Designing a minibinder against Nocardia single-stranded DNA-binding protein

How does a small protein grip a surface made of strands and loops, where greasy side chains lie among charged ones? Backbone groups need hydrogen-bond partners, nonpolar surfaces favor cover, and charges are costly to bury alone. Our target, a single-stranded DNA-binding protein from Nocardia, poses this problem to a 66-residue minibinder.

Target sequence: MREKDSLWKCPTDRVLVGREHRGDENGTTRYRYARLVLGEGEDALTAAVSQGEWSSPIRESKSRFVANRGEVLIGREHQGDESGVTRYLVGTVSVDDRPVAFTDTGWSESVPESASQLVARDGEVMVGRSHSGDENGSTQHQNAAPTLPD

Starting binder: RRRRLKPPSVGVTVMGADGSQFTFDSSADADAYLEAFLRDPSSVPGVEKLSPRERRSLARIAEASR

A model of the two together, with the target as the first chain:
């Protein structure tokens, strides 16, 4: 896999909601991210995201990462080729200084890495990723929905 | 009061194999930009601010997209 020596992080106060990869090791990746908002119009409250820790390195060709409870994906780093390692950056989300909880909504369908487009459903975010093999190997994302304190 | 926590808009970062990153307001905007870049790189907004390396990366990304 040819995201050699790549580092990506969500812009400030955004969380990962989708990922696409097209092609082989020389292909391209698209990350989709969003800002979470409670309410509508002038009364809307925008969520803040606090950066947590990078994970330990995980071999890309046989990786399965799930953020801890209350954490979401906000970044990814990869070093090396298909035999290299990947790390994930997690974050926590708050609205008006109150933490947002997340309820696991399950793993996506399994798709080939070389032609993958995994986008969380409206209102869901990504909290994990699994990949095995090379660009023809399978990829999945684990999603979650926010649960607000009342 | 009505409480819904939802993403109002989705930004997109396109990353090439060399780690170059390009950010857009939507996937549609990314696709349109890449298509225009393939047609005539000099005609797309902001191309003059890109380094030669970034332009080469965009060319590869655009080729791989279509």
């Amino acid at each position: 896999m040819r995201e050699k020596d790549s580092l990506w992080k969500c812009p400030t106060d955004r969380v990962l909601v989708g990922r696409e990869h097209r092609g082989d090791e020389n292909g391209t990746t698209r990350y989709r991210y969003a800002r979470l908002v409670l309410g509508e119009g002038e009364d809307a409250l925008t969520a803040a995201v606090s950066q947590g820790e990078w994970s330990s390195p995980i071999r890309e060709s046989k990786s399965r990462f799930v953020a801890n409870r209350g954490e979401v994906l906000i970044g990814r780093e990869h070093q090396g080729d298909e035999s290299g390692v990947t790390r994930y950056l997690v974050g926590t989300v708050s609205v008006d200084d109150r933490p947002v909880a997340f309820t696991d909504t399950g793993w996506s369908e399994s798709v080939p890495e070389s032609a993958s487009q995994l986008v969380a459903r409206d209102g869901e975010v990504m909290v994990g990723r699994s990949h095995s093999g090379d660009e023809n190997g399978s990829t999945q994302h684990q999603n979650a929905a926010p649960t607000l304190p009342d | 009061r009505r409480r819904r926590l939802k993403p109002p808009s989705v930004g997109v970062t396109v990353m090439g194999a060399d780690g170059s990153q390009f950010t857009f307001d939507s996937s549609a905007d990314a696709d349109a930009y890449l298509e225009a870049f393939l047609r005539d790189p000099s005609s797309v907004p902001g191309v003059e601010k890109l380094s030669p390396r970034e332009r080469r990366s965009l060319a590869r990304i655009a080729e791989a997209s279509r």

Every structure and binding effect here is computed, not measured. Each trial mutates the binder and compares the variant with the running best, initially the starting design.

1. Is the G11->Y/V14->R variant predicted to bind less well than the running best? Yes, less well. In the binder's second strand, G11 pairs with the backbone of target Y33, and V14 rests against target R30. The variant has no reliable pose. Crowding by tyrosine or repulsion between arginines could be responsible.

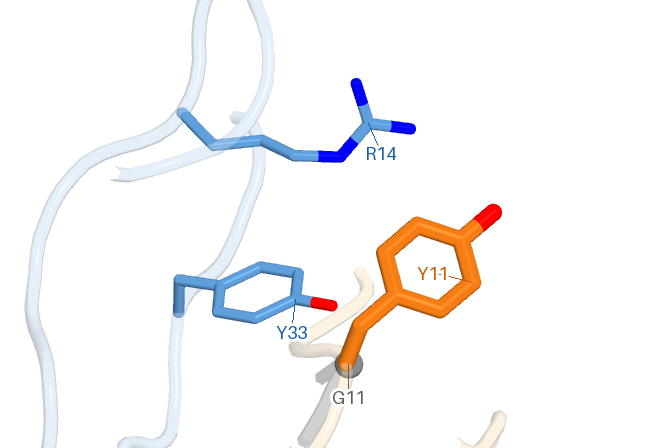
G11->Y, laid onto the earlier pose near target R14 and Y33, with the old side chain gray, the new one orange and target residues blue. Throughout, dashed lines are the polar contacts of just the one model drawn; the text goes by what most predictions agree on, which may be fewer bonds.

2. What's the predicted verdict on M15->W? Unfavorable, with weaker binding. M15, also in the second strand, lies against target W8 and Y31 and pairs with the T29 backbone. Tryptophan leaves the placement uncertain, perhaps because its rigid rings fit poorly where methionine can bend.

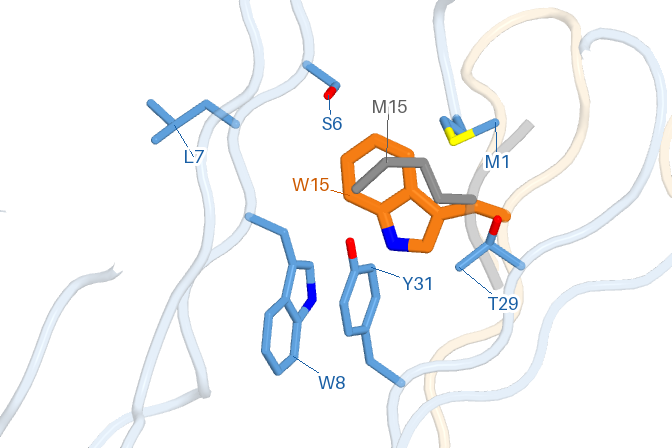
M15->W beside target M1, S6, L7, W8, T29 and Y31.

3. Is R2->I predicted to strengthen or weaken binding? To strengthen it greatly. R2, in the first strand, has no steady partner, whereas isoleucine packs against target T147. Binder R1 and R3 gain backbone hydrogen bonds to target D150 and L148, and binder R4 meets target A145, although binder S27 loses its bond to target R32. Branched isoleucine favors strands and plausibly settles this segment against the target's tail. We carry it forward.

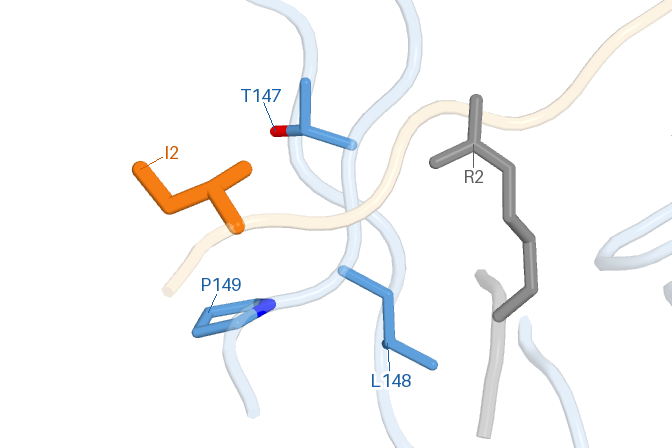
R2->I near target T147, L148 and P149, with the old binder laid onto the new pose.

4. True or false: with L5->Y/M15->H, predicted binding falls below the running best. True, far below. First-strand L5 nestles among target L36, V37, L38, V100, P146 and T147, and bonds to the P146 backbone. No convincing pose emerges. Tyrosine may overfill this mostly nonpolar pocket, though replacing M15 against target W8 and Y31 could also hurt.

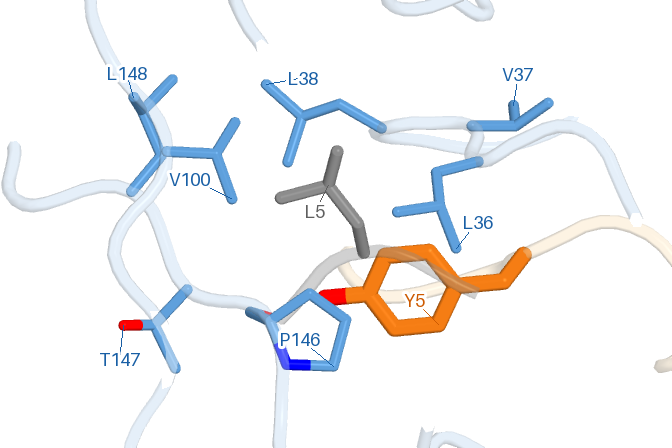
L5->Y, laid onto the earlier pose among target L36, V37, L38, V100 and P146 to L148.

5. Is the G11->A/M15->Q variant expected to bind less well? No, it is predicted to bind better. A11 keeps the backbone pairing with target Y33 and adds packing there. Q15 gives up packing on target W8, keeps Y31 and T29, and takes over a hydrogen bond to the target L7 backbone from binder Q21. Binder V12 and S27 also gain contacts with target R32. The added methyl, the new amide or both may help, and both are carried forward.

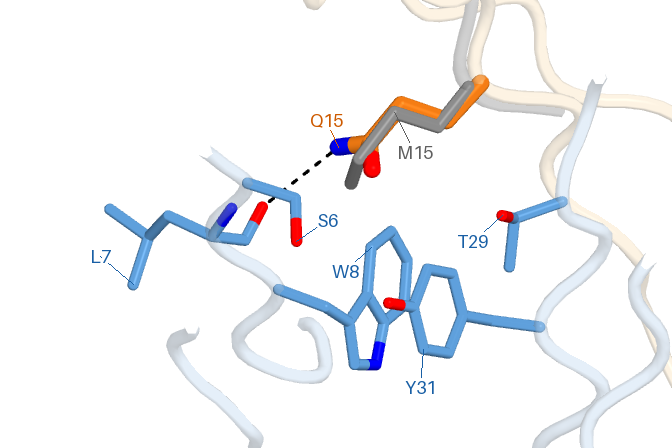
M15->Q beside target S6, L7, W8, T29 and Y31.

6. What's the computed verdict on I2->V/D31->I? Unfavorable, with much weaker binding. Valine still covers target T147 and also reaches P149. In the first helix, however, I31 only grazes target R30, where D31 forms a salt bridge, and binder V12 and S27 lose R30 too. Removing that arginine's negative partner seems the likelier cause.

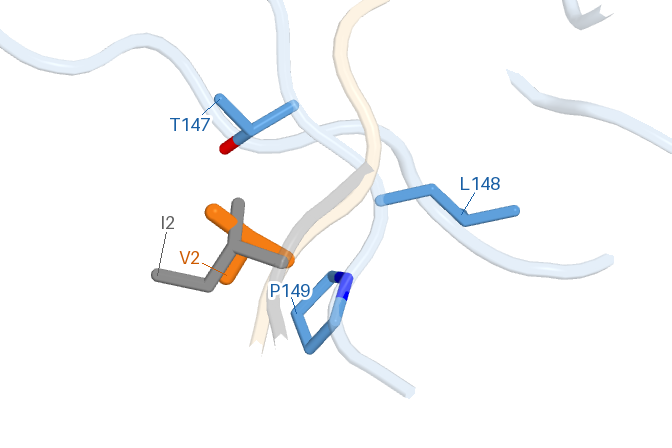
I2->V beside target T147, L148 and P149.

7. Is L5->N predicted to strengthen or weaken binding? To weaken it greatly. The binder can no longer be placed reliably. Asparagine is close to leucine in size, so the probable trouble is a polar amide among target L36, V37, L38 and V100. This lone mutation shows how much the prediction depends on position 5.

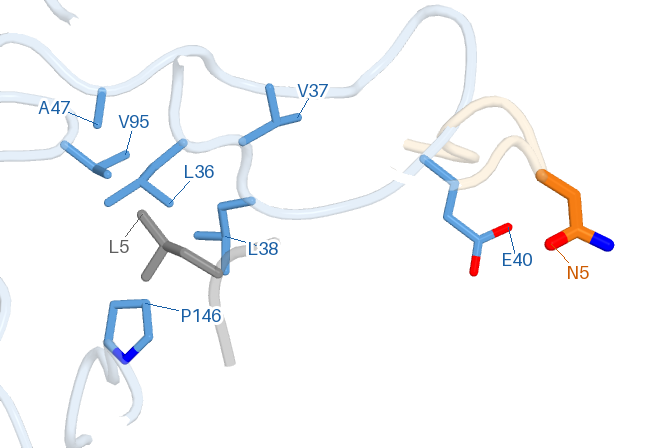
L5->N, laid onto the earlier pose near target L36, V37, L38, E40, A47, V95 and P146.

8. True or false: R3->D/L5->R lowers predicted binding. True, sharply. First-strand R3 lies against target L38 and pairs with the L148 backbone, and the variant finds no dependable pose. Aspartate offers less surface for packing, while arginine would bring a charge into leucine's pocket. Either could do damage.

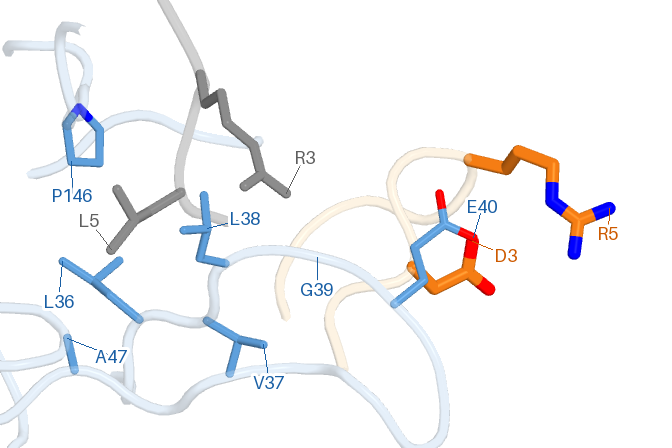
R3->D/L5->R, laid onto the earlier pose near target L36 to E40, A47 and P146.

9. Is the A30->M/I61->G variant modelled as binding less well? Yes, far less well. A30, in the first helix, only brushes target R30, while I61, in the second, packs on target T28. The new pose is unresolved. Glycine removes that packing and may loosen the helix, but methionine's added bulk is also a suspect.

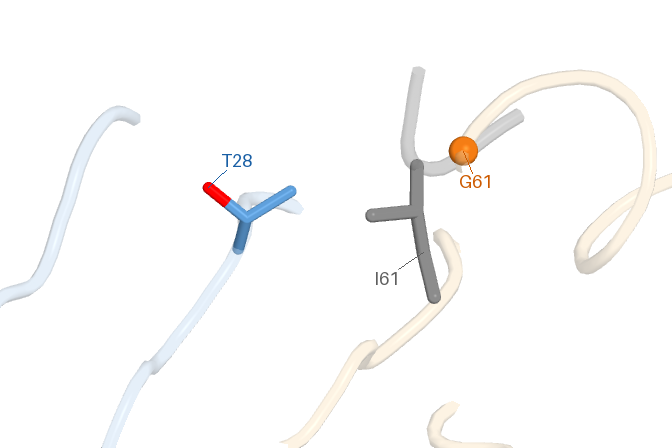
I61->G beside target T28.

10. What's the predicted verdict on L5->R/K6->L? Unfavorable, by a large margin. R5 lies against target E40 instead of filling the pocket. In the adjoining loop, L6 meets target D122 and G123, losing K6's backbone pairing with V37. Binder R1 lets go of target D150 and binder R3 of target L38, although binder Q21 regains target L7. The first strand appears to slip out of place.

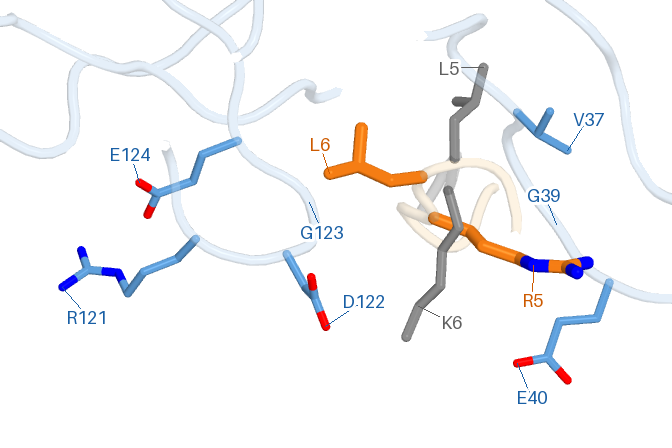
L5->R/K6->L near target V37, G39, E40 and R121 to E124, with the old binder laid onto the new pose.

11. Is L5->I/S27->M predicted to strengthen or weaken binding? To weaken it severely. No trustworthy pose remains. Isoleucine is as greasy as leucine but branches nearer the backbone, which may not suit the pocket. Methionine cannot reproduce the hydrogen bonds from first-helix S27 to target R30 and R32, so we cannot single out either mutation.

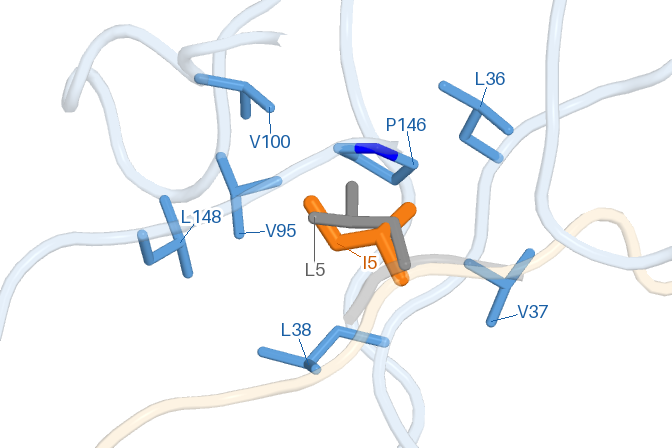
L5->I among target L36, V37, L38, V95, V100, P146 and L148.

12. True or false: R1->E/Q15->Y reduces predicted binding. True, by a lot. At the binder's tip, E1 keeps the backbone bond to target D150 but puts two negative charges close together. Y15 retains hydrogen bonds to target L7 and T29 and packs on S6, T29 and Y31. Repulsion is the more visible explanation, though the bulkier ring may carry a cost.

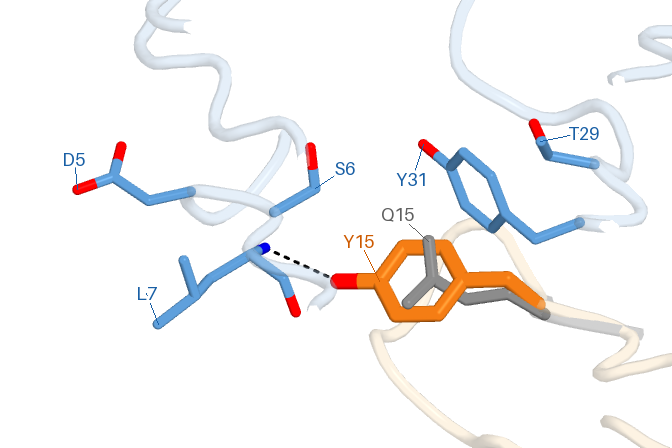
Q15->Y beside target D5, S6, L7, T29 and Y31.

13. Is the A11->E variant expected to bind less well? No, about as well. Glutamate preserves the pairing and packing with target Y33 and adds a salt bridge to target R14. Perhaps the bridge only repays the cost of drawing the charges away from water. The running best keeps A11.

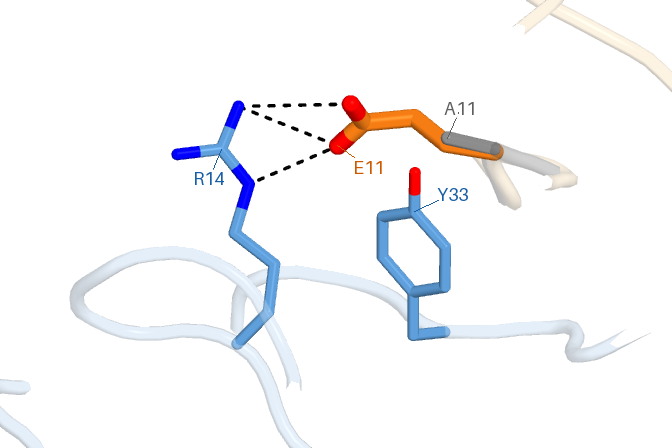
A11->E beside target R14 and Y33.

14. What's the computed verdict on V14->Q/T23->P? Favorable: binding improves. Q14 packs on target R30 as valine does, and adds hydrogen bonds to R30 and T28. Binder V12 gains a bond to target Y33, while binder Q15 and A64 gain contacts with target T28. Third-strand position 23 only skims target Y33, before and after. The contacts point toward glutamine, but proline may contribute, and both are carried forward.

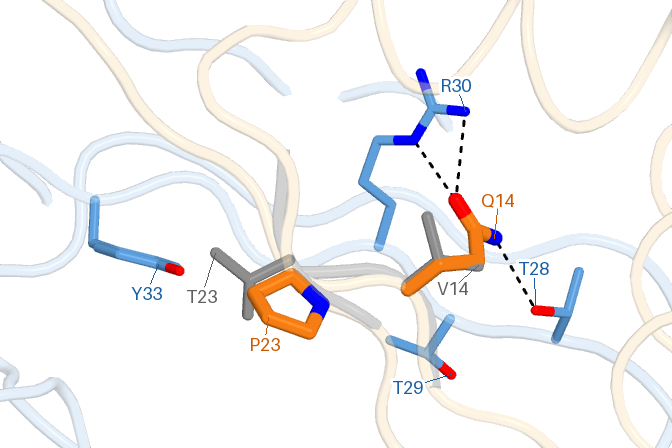
V14->Q/T23->P near target T28, T29, R30 and Y33.

15. Is R1->Q/Q21->A predicted to strengthen or weaken binding? To weaken it greatly. In the running best, R1 forms a salt bridge with target D150, and third-strand Q21 bonds to the target L7 backbone and rests on W8. The variant's placement is uncertain. Losing the charge, the amide or both could explain it.

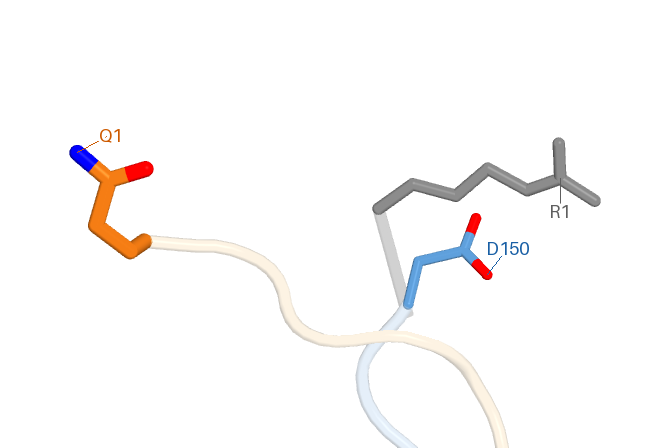
R1->Q, laid onto the earlier pose beside target D150.

16. True or false: with R4->Y/I61->K, predicted binding falls short of the running best. True, far short. First-strand R4 bonds to the target G123 backbone and packs on A145, while I61 now hardly reaches target T28. No credible pose results. Tyrosine may forfeit arginine's bond, and lysine may disturb the binder's own packing, but the contacts cannot settle this.

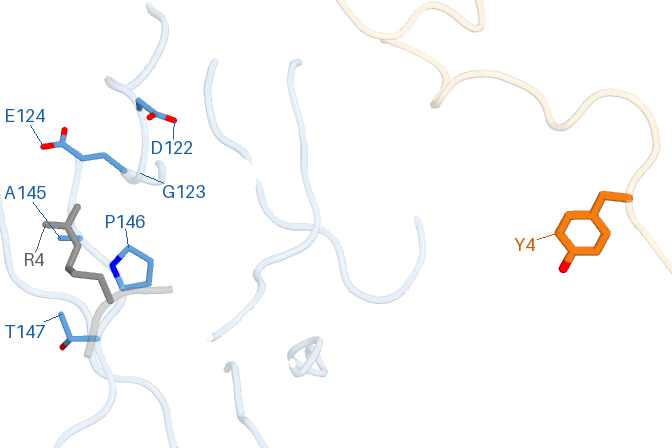
R4->Y, laid onto the earlier pose near target D122 to E124 and A145 to T147.

The overall best comes from trial 14 and carries R2->I/G11->A/V14->Q/M15->Q/T23->P. Its modelled interface is confident, and it is predicted to bind far better than the start.

Final binder: RIRRLKPPSVAVTQQGADGSQFPFDSSADADAYLEAFLRDPSSVPGVEKLSPRERRSLARIAEASR

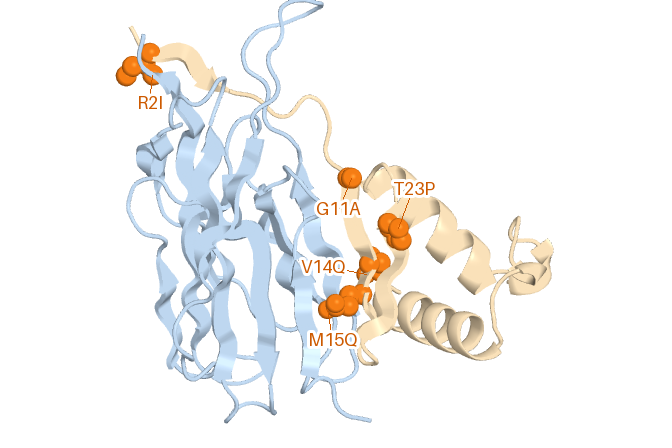
The final complex, with the target pale blue, the binder pale orange and side chains that differ from the start as orange spheres.

So what does this target want? The predictions favor two binder strands held by backbone hydrogen bonds. The first follows target P146 to D150, with a branched nonpolar residue at position 2 and leucine at 5, filling the pocket around target L36, L38 and V100. The favored design keeps arginines at 1, 3 and 4, and K6 paired with target V37. The second strand follows target T29 to Y33, with alanine or glutamate at 11 and glutamines at 14 and 15 offering both packing and hydrogen bonds. Around it, binder Q21 meets target L7 and W8, while binder S27 and D31 supply polar partners for target R30.

The predictions most clearly warn against asparagine at 5 and tryptophan at 15. Paired mutations suggest, less firmly, avoiding any other replacement of L5, a negative charge beside target D150, and nonpolar residues at 27 or 31.